# Designing an antibody Fv against a 4-vinyl reductase 4VR domain-containing protein

Target, from Gammaproteobacteria: MKGAVFIAFNEMIESTAGIDTWEQLLQKVQPQSDGVYTSVESYPDEELFNLVQALSEISGIEVASLVEAFGRSLFKSLNDKYPQFTAQEETFFSFIKSIDGTIHKEVNKLYTNAHLPKIQCSNNNNDELLMLYNSPRKLCVLAEGLIAGAALHYKVDCTIEHQQCMHHGADECLILLRINSPQPPHGVANE

Starting Fv, numbered sequentially along each chain: VH: QVQLVQSGAEVKKPGASVKVSCKASGYFSLVFDRHWVRQAPGQGLEWIGEFVNVINYTNYNEKFKSKATMTVDTSTNTAYMELSSLRSEDTAVYYCASRPRVLRRKPQSYWGQGTLVTVSS VL: DIQMTQSPSSLSASVGDRVTITCSASSSVTNVYWYQQKPGKAPKLLIYDTSKLQSGVPSRFSGSGSGTDYTFTISSLQPEDIATYYCQQQSRLGSTFGQGTKVEIK

A model of the two together, with the target as the first chain:
Amino acid sequence: MKGAVFIAFNEMIESTAGIDTWEQLLQKVQPQSDGVYTSVESYPDEELFNLVQALSEISGIEVASLVEAFGRSLFKSLNDKYPQFTAQEETFFSFIKSIDGTIHKEVNKLYTNAHLPKIQCSNNNNDELLMLYNSPRKLCVLAEGLIAGAALHYKVDCTIEHQQCMHHGADECLILLRINSPQPPHGVANE
Amino acid sequence: QVQLVQSGAEVKKPGASVKVSCKASGYFSLVFDRHWVRQAPGQGLEWIGEFVNVINYTNYNEKFKSKATMTVDTSTNTAYMELSSLRSEDTAVYYCASRPRVLRRKPQSYWGQGTLVTVSS
Amino acid sequence: DIQMTQSPSSLSASVGDRVTITCSASSSVTNVYWYQQKPGKAPKLLIYDTSKLQSGVPSRFSGSGSGTDYTFTISSLQPEDIATYYCQQQSRLGSTFGQGTKVEIK
Repeated sequence: MKGAVFIAFNEMIESTAGIDTWEQLLQKVQPQSDGVYTSVESYPDEELFNLVQALSEISGIEVASLVEAFGRSLFKSLNDKYPQFTAQEETFFSFIKSIDGTIHKEVNKLYTNAHLPKIQCSNNNNDELLMLYNSPRKLCVLAEGLIAGAALHYKVDCTIEHQQCMHHGADECLILLRINSPQPPHGVANE
Repeated sequence: QVQLVQSGAEVKKPGASVKVSCKASGYFSLVFDRHWVRQAPGQGLEWIGEFVNVINYTNYNEKFKSKATMTVDTSTNTAYMELSSLRSEDTAVYYCASRPRVLRRKPQSYWGQGTLVTVSS
Repeated sequence: DIQMTQSPSSLSASVGDRVTITCSASSSVTNVYWYQQKPGKAPKLLIYDTSKLQSGVPSRFSGSGSGTDYTFTISSLQPEDIATYYCQQQSRLGSTFGQGTKVEIK
């Protein structure tokens, strides 16, 4: 994982649980990086998982819930740094469809050895998007958190339904995203 | 283990303000957003608004935009709701609660015990 | 703002009866949540995402619906089910509760 991910995790912990909590995680895990991350450098995925596991033990919160919350925070952090990707897409679904094409191309230009998941999308209708992707099991909860973060940005309520899961030996995850269609002119605050 | 503990009952005069607190146990603010609901005597539940931690965004019911101000202090894990320009119709029990739906997970619905605010001359 | 209209406002039924409460939205919503509230207590979530039971909720409670029309059912009313029931729509744009349905035993 890139150091930017670890920096975003550190920032989330400090802003929601305080600096003392971050220091507790470092003392408990004693990561090889010593908690010092350079945004563009790569670090082992295991180091992040160990930090999340330690946070789960300290907080009593399930790992999956923490990873989902981190995905929401990570999306906010990435969008603050790279706002052009959401600015180019008017809708939540058009943004999700753009991830595999435009966004993955730009990440690969800036960061060598970025191992990005392959994502394919098709609409069932205006309110439903089928999303097919392959990712390691422990990263699909993070992907769902990132999707939730995007939904927050576009101010839509999105639900996720797993129609096919890699847990059952499938090569890919098939996910149905559902949103409420905007009604004409229901609320000015929608904008 | 997760608890939302609210401040005690308040008696106020019309035109005054009140600040209700809602302290969460442990690391609640890591994963949960708080929202506020009121219930006047003999009446139904009325949503006031929510604070969305990750984007530092307050979403108010239009009815309460000029009445209520919601804040969260993460260092003490405490949410606050201030009600201004109190009127007798603001007499109610005020609840803090967690948002009932998290995207992927089963909802973990937590409610404070409620805070009675009585507005009388 | 989306209004949620419950029907009936109150009902009386015998132990063992099927109880049905409806909730109608002024415009389409994604999901509805159902709460039970006993006097002097905070509401308790029973049904989330329209039809899914919260942990520890007896299977006699159920929910269904889509779009603007939603239904909550108690398949066999028990004495401990005396309460007021509320539907709720929830979104990042705002939330609303129905006005409530008071359920009593005859």

All structures and binding outcomes here are computed, not measured.

## Round 1

Do heavy-chain S29L and light-chain L93Q strengthen the hold on the target?

Prediction: No, binding gets far weaker. The original residues only graze target T16 and K155, respectively. The variant has no reliable pose, so contacts cannot explain the drop.

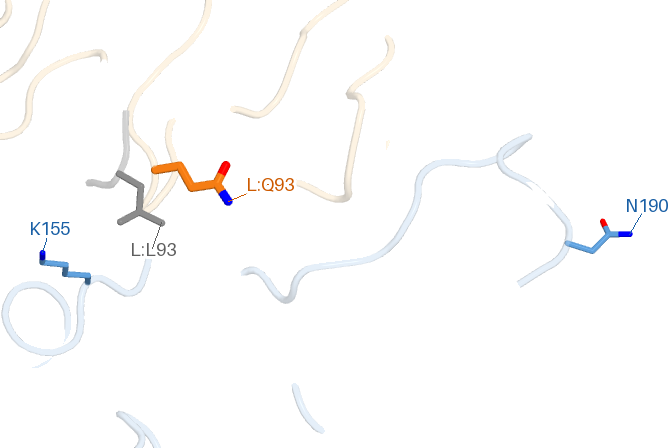
Light-chain L93Q near target K155, with the old side chain gray, the new one orange and target residues blue. Dashes in these pictures mark polar contacts in a single prediction; the description keeps to bonds found in a majority of the models.

## Round 2

Are heavy-chain L30F and V31F favourable for binding?

Prediction: No, highly unfavourable. Both original side chains rest against target I61, and the variant cannot be placed with confidence. Two adjacent rings may be too bulky together.

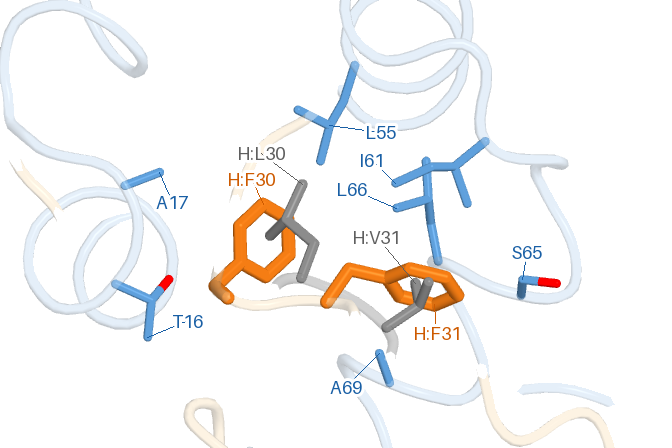
Heavy-chain L30F and V31F amid target T16, L55, I61 and L66.

## Round 3

With heavy-chain V54L and L103V, is binding tightened or loosened?

Prediction: Greatly loosened, by the look of it. V54 lies against target R72 and S73, and L103 against target A148 and I160. Both replacements stay hydrophobic but change size, and no dependable pose shows which matters.

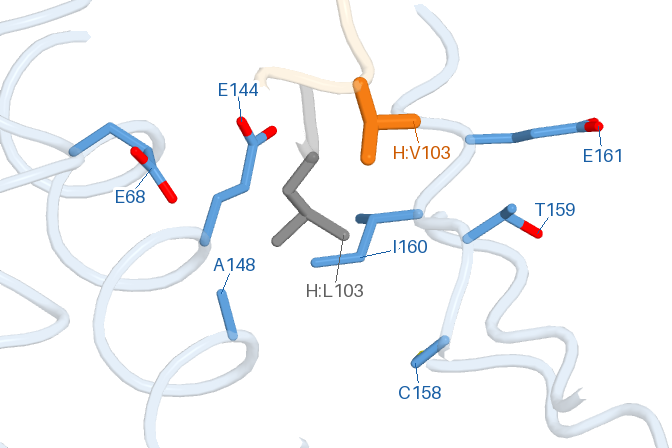
Heavy-chain L103V near target E144, A148 and I160.

## Round 4

If built, would a variant with heavy-chain Y27R and I55F beat the running best?

Prediction: Probably not; it would fall far short. Y27 covers target A17, I58 and S59, while I55 meets target K76. A charge may suit that largely nonpolar first patch poorly, but the new pose is too uncertain to tell.

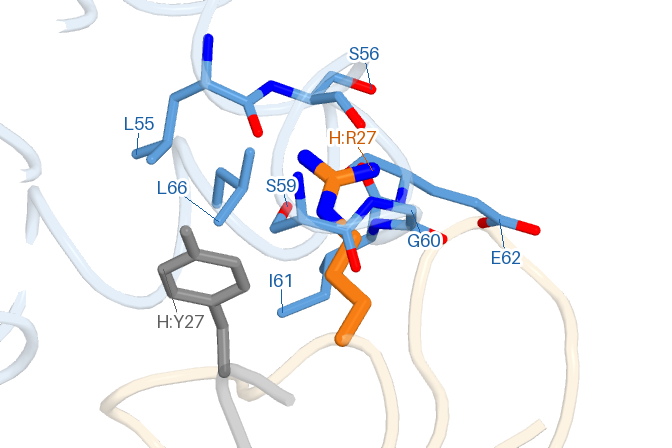
Heavy-chain Y27R, overlaid on the earlier design's pose, near target S59 and I61.

## Round 5

Relative to the running best, do heavy-chain V54A and V102I make a tighter or looser binder?

Prediction: Much looser. Alanine trims the side chain touching target R72 and S73, while isoleucine enlarges one that only skims target E68. Again, no trustworthy pose emerges.

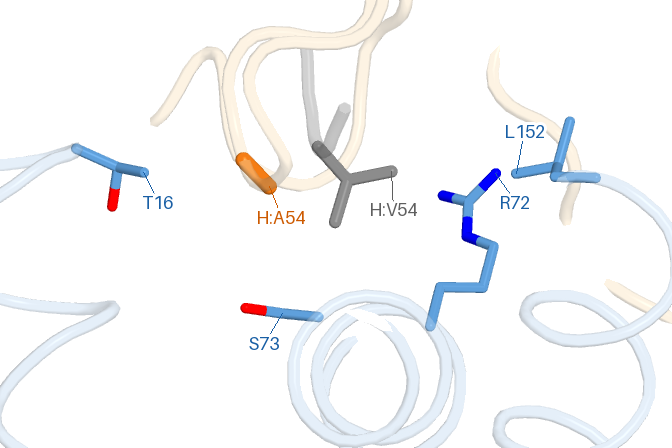
Heavy-chain V54A beside target R72 and S73.

## Round 6

Do light-chain T30S and R92P strengthen binding?

Prediction: Yes, they strengthen it. In CDR-L1, T30 scarcely reaches the target, whereas serine hydrogen-bonds to target D157 and N180. In CDR-L3, R92 leans on target L152, whereas proline nestles against target K155, V156 and D157. The smaller residues may let both loops sit closer. Both join the running best.

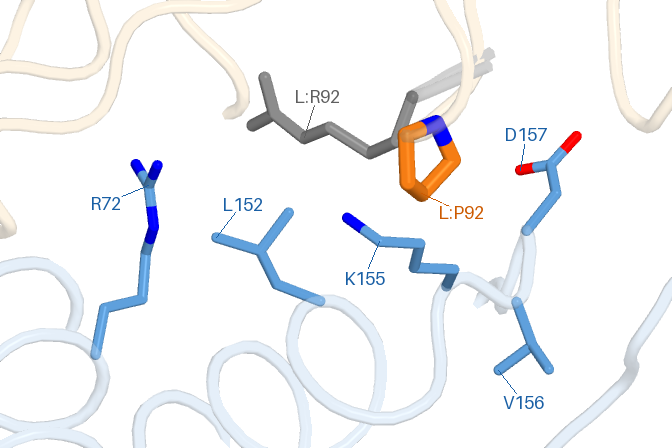
Light-chain R92P by target L152, K155, V156 and D157.

## Round 7

Would you call heavy-chain I55M and P100L a favourable change?

Prediction: Yes, favourable. In CDR-H2, methionine keeps isoleucine's contacts with target K76 and L152 and adds target R72 and G149, plausibly because its flexible chain reaches farther. Position 100 makes no steady contact either way, though it could reshape CDR-H3. Heavy-chain F28 also gains target A17, L55 and S59 as its neighbour Y27 loses contacts. Both replacements carry forward.

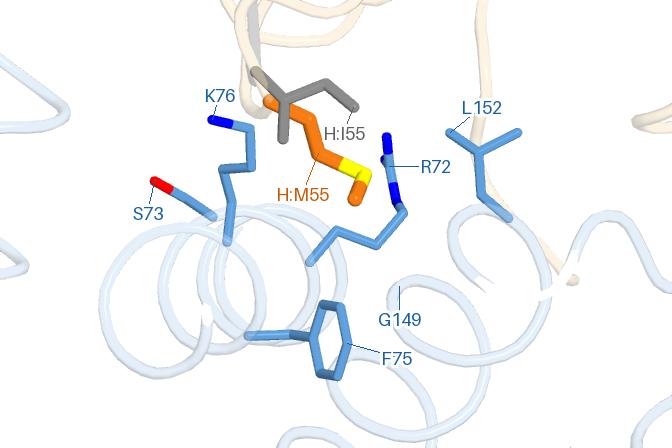
Heavy-chain I55M among target R72, K76, G149 and L152.

## Round 8

Is binding tightened or loosened by heavy-chain L30M and Y57T?

Prediction: Tightened, it appears. In CDR-H1, L30 touches target M12 and T16; methionine adds target I13, A17 and L55, apparently filling this hydrophobic patch better. Position 57 trades contact with target L152 and a hydrogen bond to target K155 for packing against target K76. Heavy-chain V31 also gains target L66 and A69. Both replacements are kept, though their separate effects are unknown.

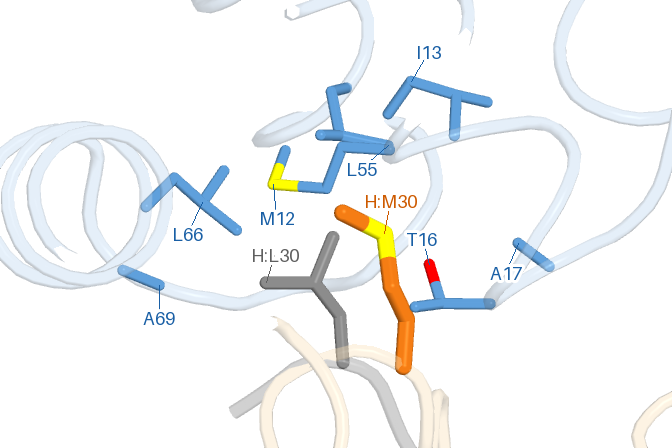
Heavy-chain L30M amid target M12, I13, T16, A17 and L55.

## Round 9

Suppose heavy-chain V54Y and R101W were made: would they outdo the running best?

Prediction: Probably not; they would trail far behind. V54 fits against target M12, A69 and S73, hydrogen-bonding to S73 through its backbone. Tyrosine exchanges all this for packing and a hydrogen bond with target R72. Tryptophan removes R101's positive charge from beside target R72 but loses target L152. The lost packing may outweigh the gains.

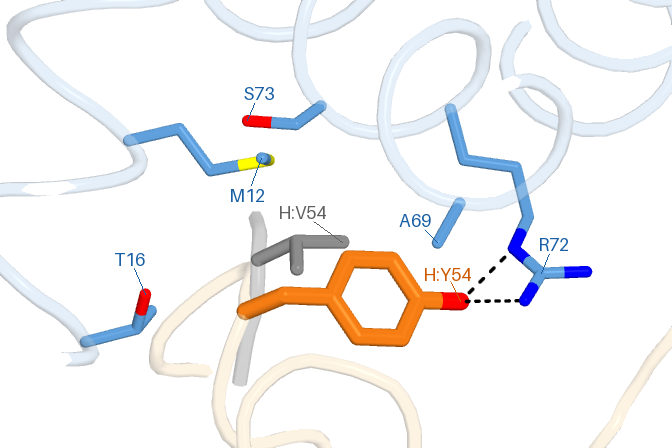
Heavy-chain V54Y near target M12, A69, R72 and S73.

## Round 10

Compared with the running best, do heavy-chain R101I and light-chain L93M give a tighter or looser binder?

Prediction: Looser. Isoleucine retains the backbone hydrogen bond to target R72 but loses arginine's packing against target R72 and L152. Methionine keeps leucine's contact with target K155 but loses target P182. Relieving the like-charge pairing is evidently not enough here.

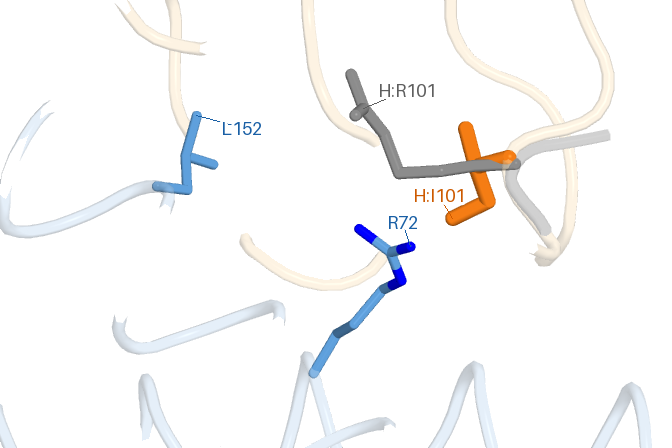
Heavy-chain R101I beside target R72 and L152.

## Round 11

Do light-chain S28N and P92Q strengthen the grip?

Prediction: No, it gets weaker. Asparagine touches target N180 without serine's hydrogen bond. Proline by now contacts target L152, K155, V156 and D157; glutamine keeps only L152, like the original arginine. This suggests a compact ring suits the site better than a long polar chain.

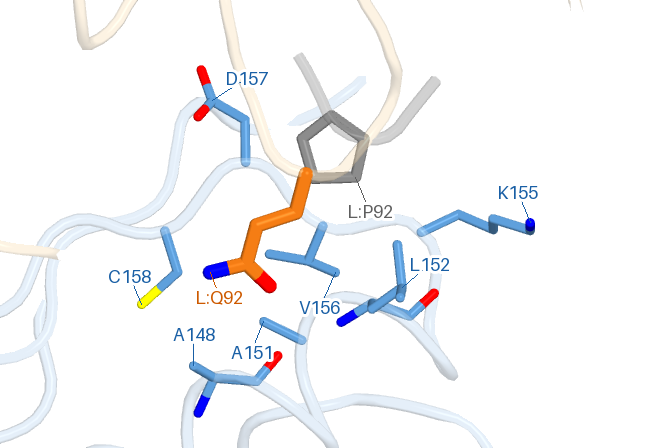
Light-chain P92Q near target L152, K155, V156 and D157.

## Round 12

Could you say whether heavy-chain M30F and R101K favour binding?

Prediction: No, they are unfavourable. Phenylalanine preserves most of methionine's contacts but misses target M12. Lysine keeps the charge and the backbone hydrogen bond, yet loses packing against target R72 and L152, hinting that arginine's shape matters.

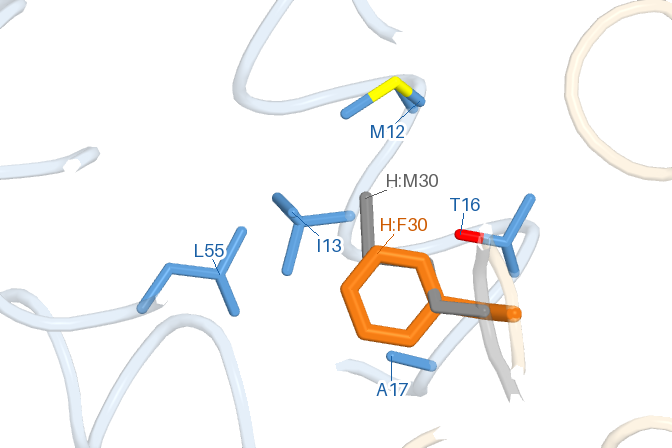
Heavy-chain M30F among target M12, I13, A17 and L55.

## Round 13

With heavy-chain V102A and light-chain L93F, does binding tighten or loosen?

Prediction: It seems to loosen. Position 102 only brushes target E68, before and after. Phenylalanine at 93 keeps target K155 but, like methionine, loses target P182. Heavy-chain M30 also slips off target M12 and I13, so the cost may extend beyond the replaced positions.

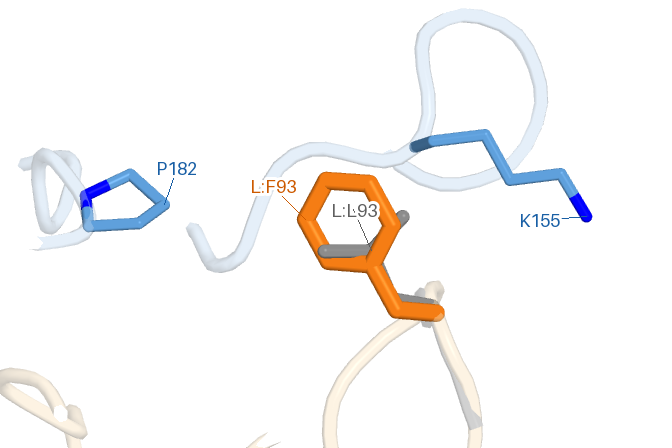
Light-chain L93F beside target K155 and P182.

## Round 14

Assuming heavy-chain L103I and light-chain S91T were built, would they beat the running best?

Prediction: Probably not; they would be about even. Isoleucine preserves leucine's contacts with target E68 and E144 and adds target I160. Threonine firms up a marginal contact with target D157. Heavy-chain R105 loses its hydrogen bond to target S65, perhaps offsetting these gains. Neither replacement is kept.

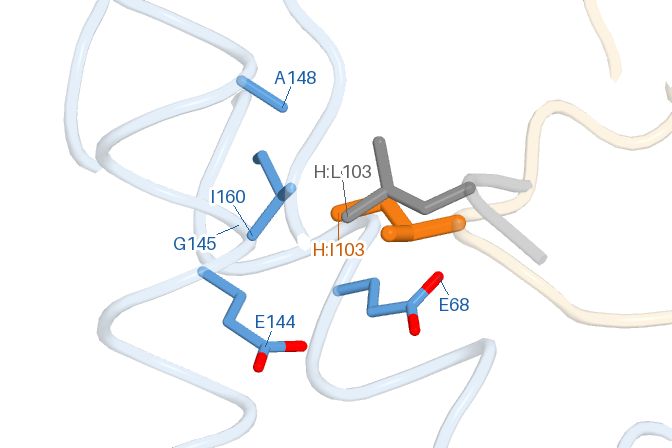
Heavy-chain L103I near target E68, E144 and I160.

## What the predictions favor

The overall best comes from round 8 and carries heavy-chain L30M, I55M, Y57T and P100L with light-chain T30S and R92P. It has a confident modelled interface and is predicted to bind far better than the start.

Final sequence: VH: QVQLVQSGAEVKKPGASVKVSCKASGYFSMVFDRHWVRQAPGQGLEWIGEFVNVMNTTNYNEKFKSKATMTVDTSTNTAYMELSSLRSEDTAVYYCASRLRVLRRKPQSYWGQGTLVTVSS VL: DIQMTQSPSSLSASVGDRVTITCSASSSVSNVYWYQQKPGKAPKLLIYDTSKLQSGVPSRFSGSGSGTDYTFTISSLQPEDIATYYCQQQSPLGSTFGQGTKVEIK

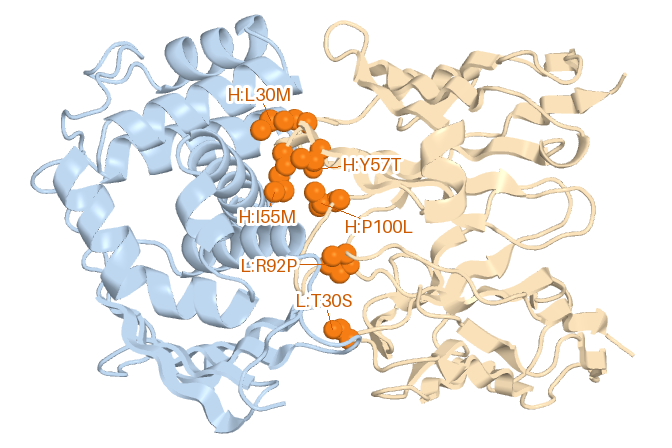
The final complex, with the target pale blue, the binder pale orange and side chains differing from the start as orange spheres.

Every round pairs two replacements, so single-position preferences remain inferences.

The predictions favor hydrophobic heavy-chain F28, M30 and V31 over the patch around target M12, I13, A17, L55, I61 and L66. Along target A69 to K76, they favor compact heavy-chain V54, flexible M55 and small T57. In CDR-H3, R101 packs against target R72 and L152, leucine or isoleucine serves at 103, and R104 and R105 form salt bridges with target E144 and E68.

On the light chain, they favor small hydrogen-bonding serines at 28 and 30 facing target N180 and D157, proline at 92 against target L152 and K155 to D157, and leucine at 93 reaching target P182.

The changes to avoid are phenylalanine at heavy-chain 30, long polar side chains at light-chain 92, and replacements of heavy-chain V54, heavy-chain R101 or light-chain L93. Every variant tried with one of these is predicted to bind less well.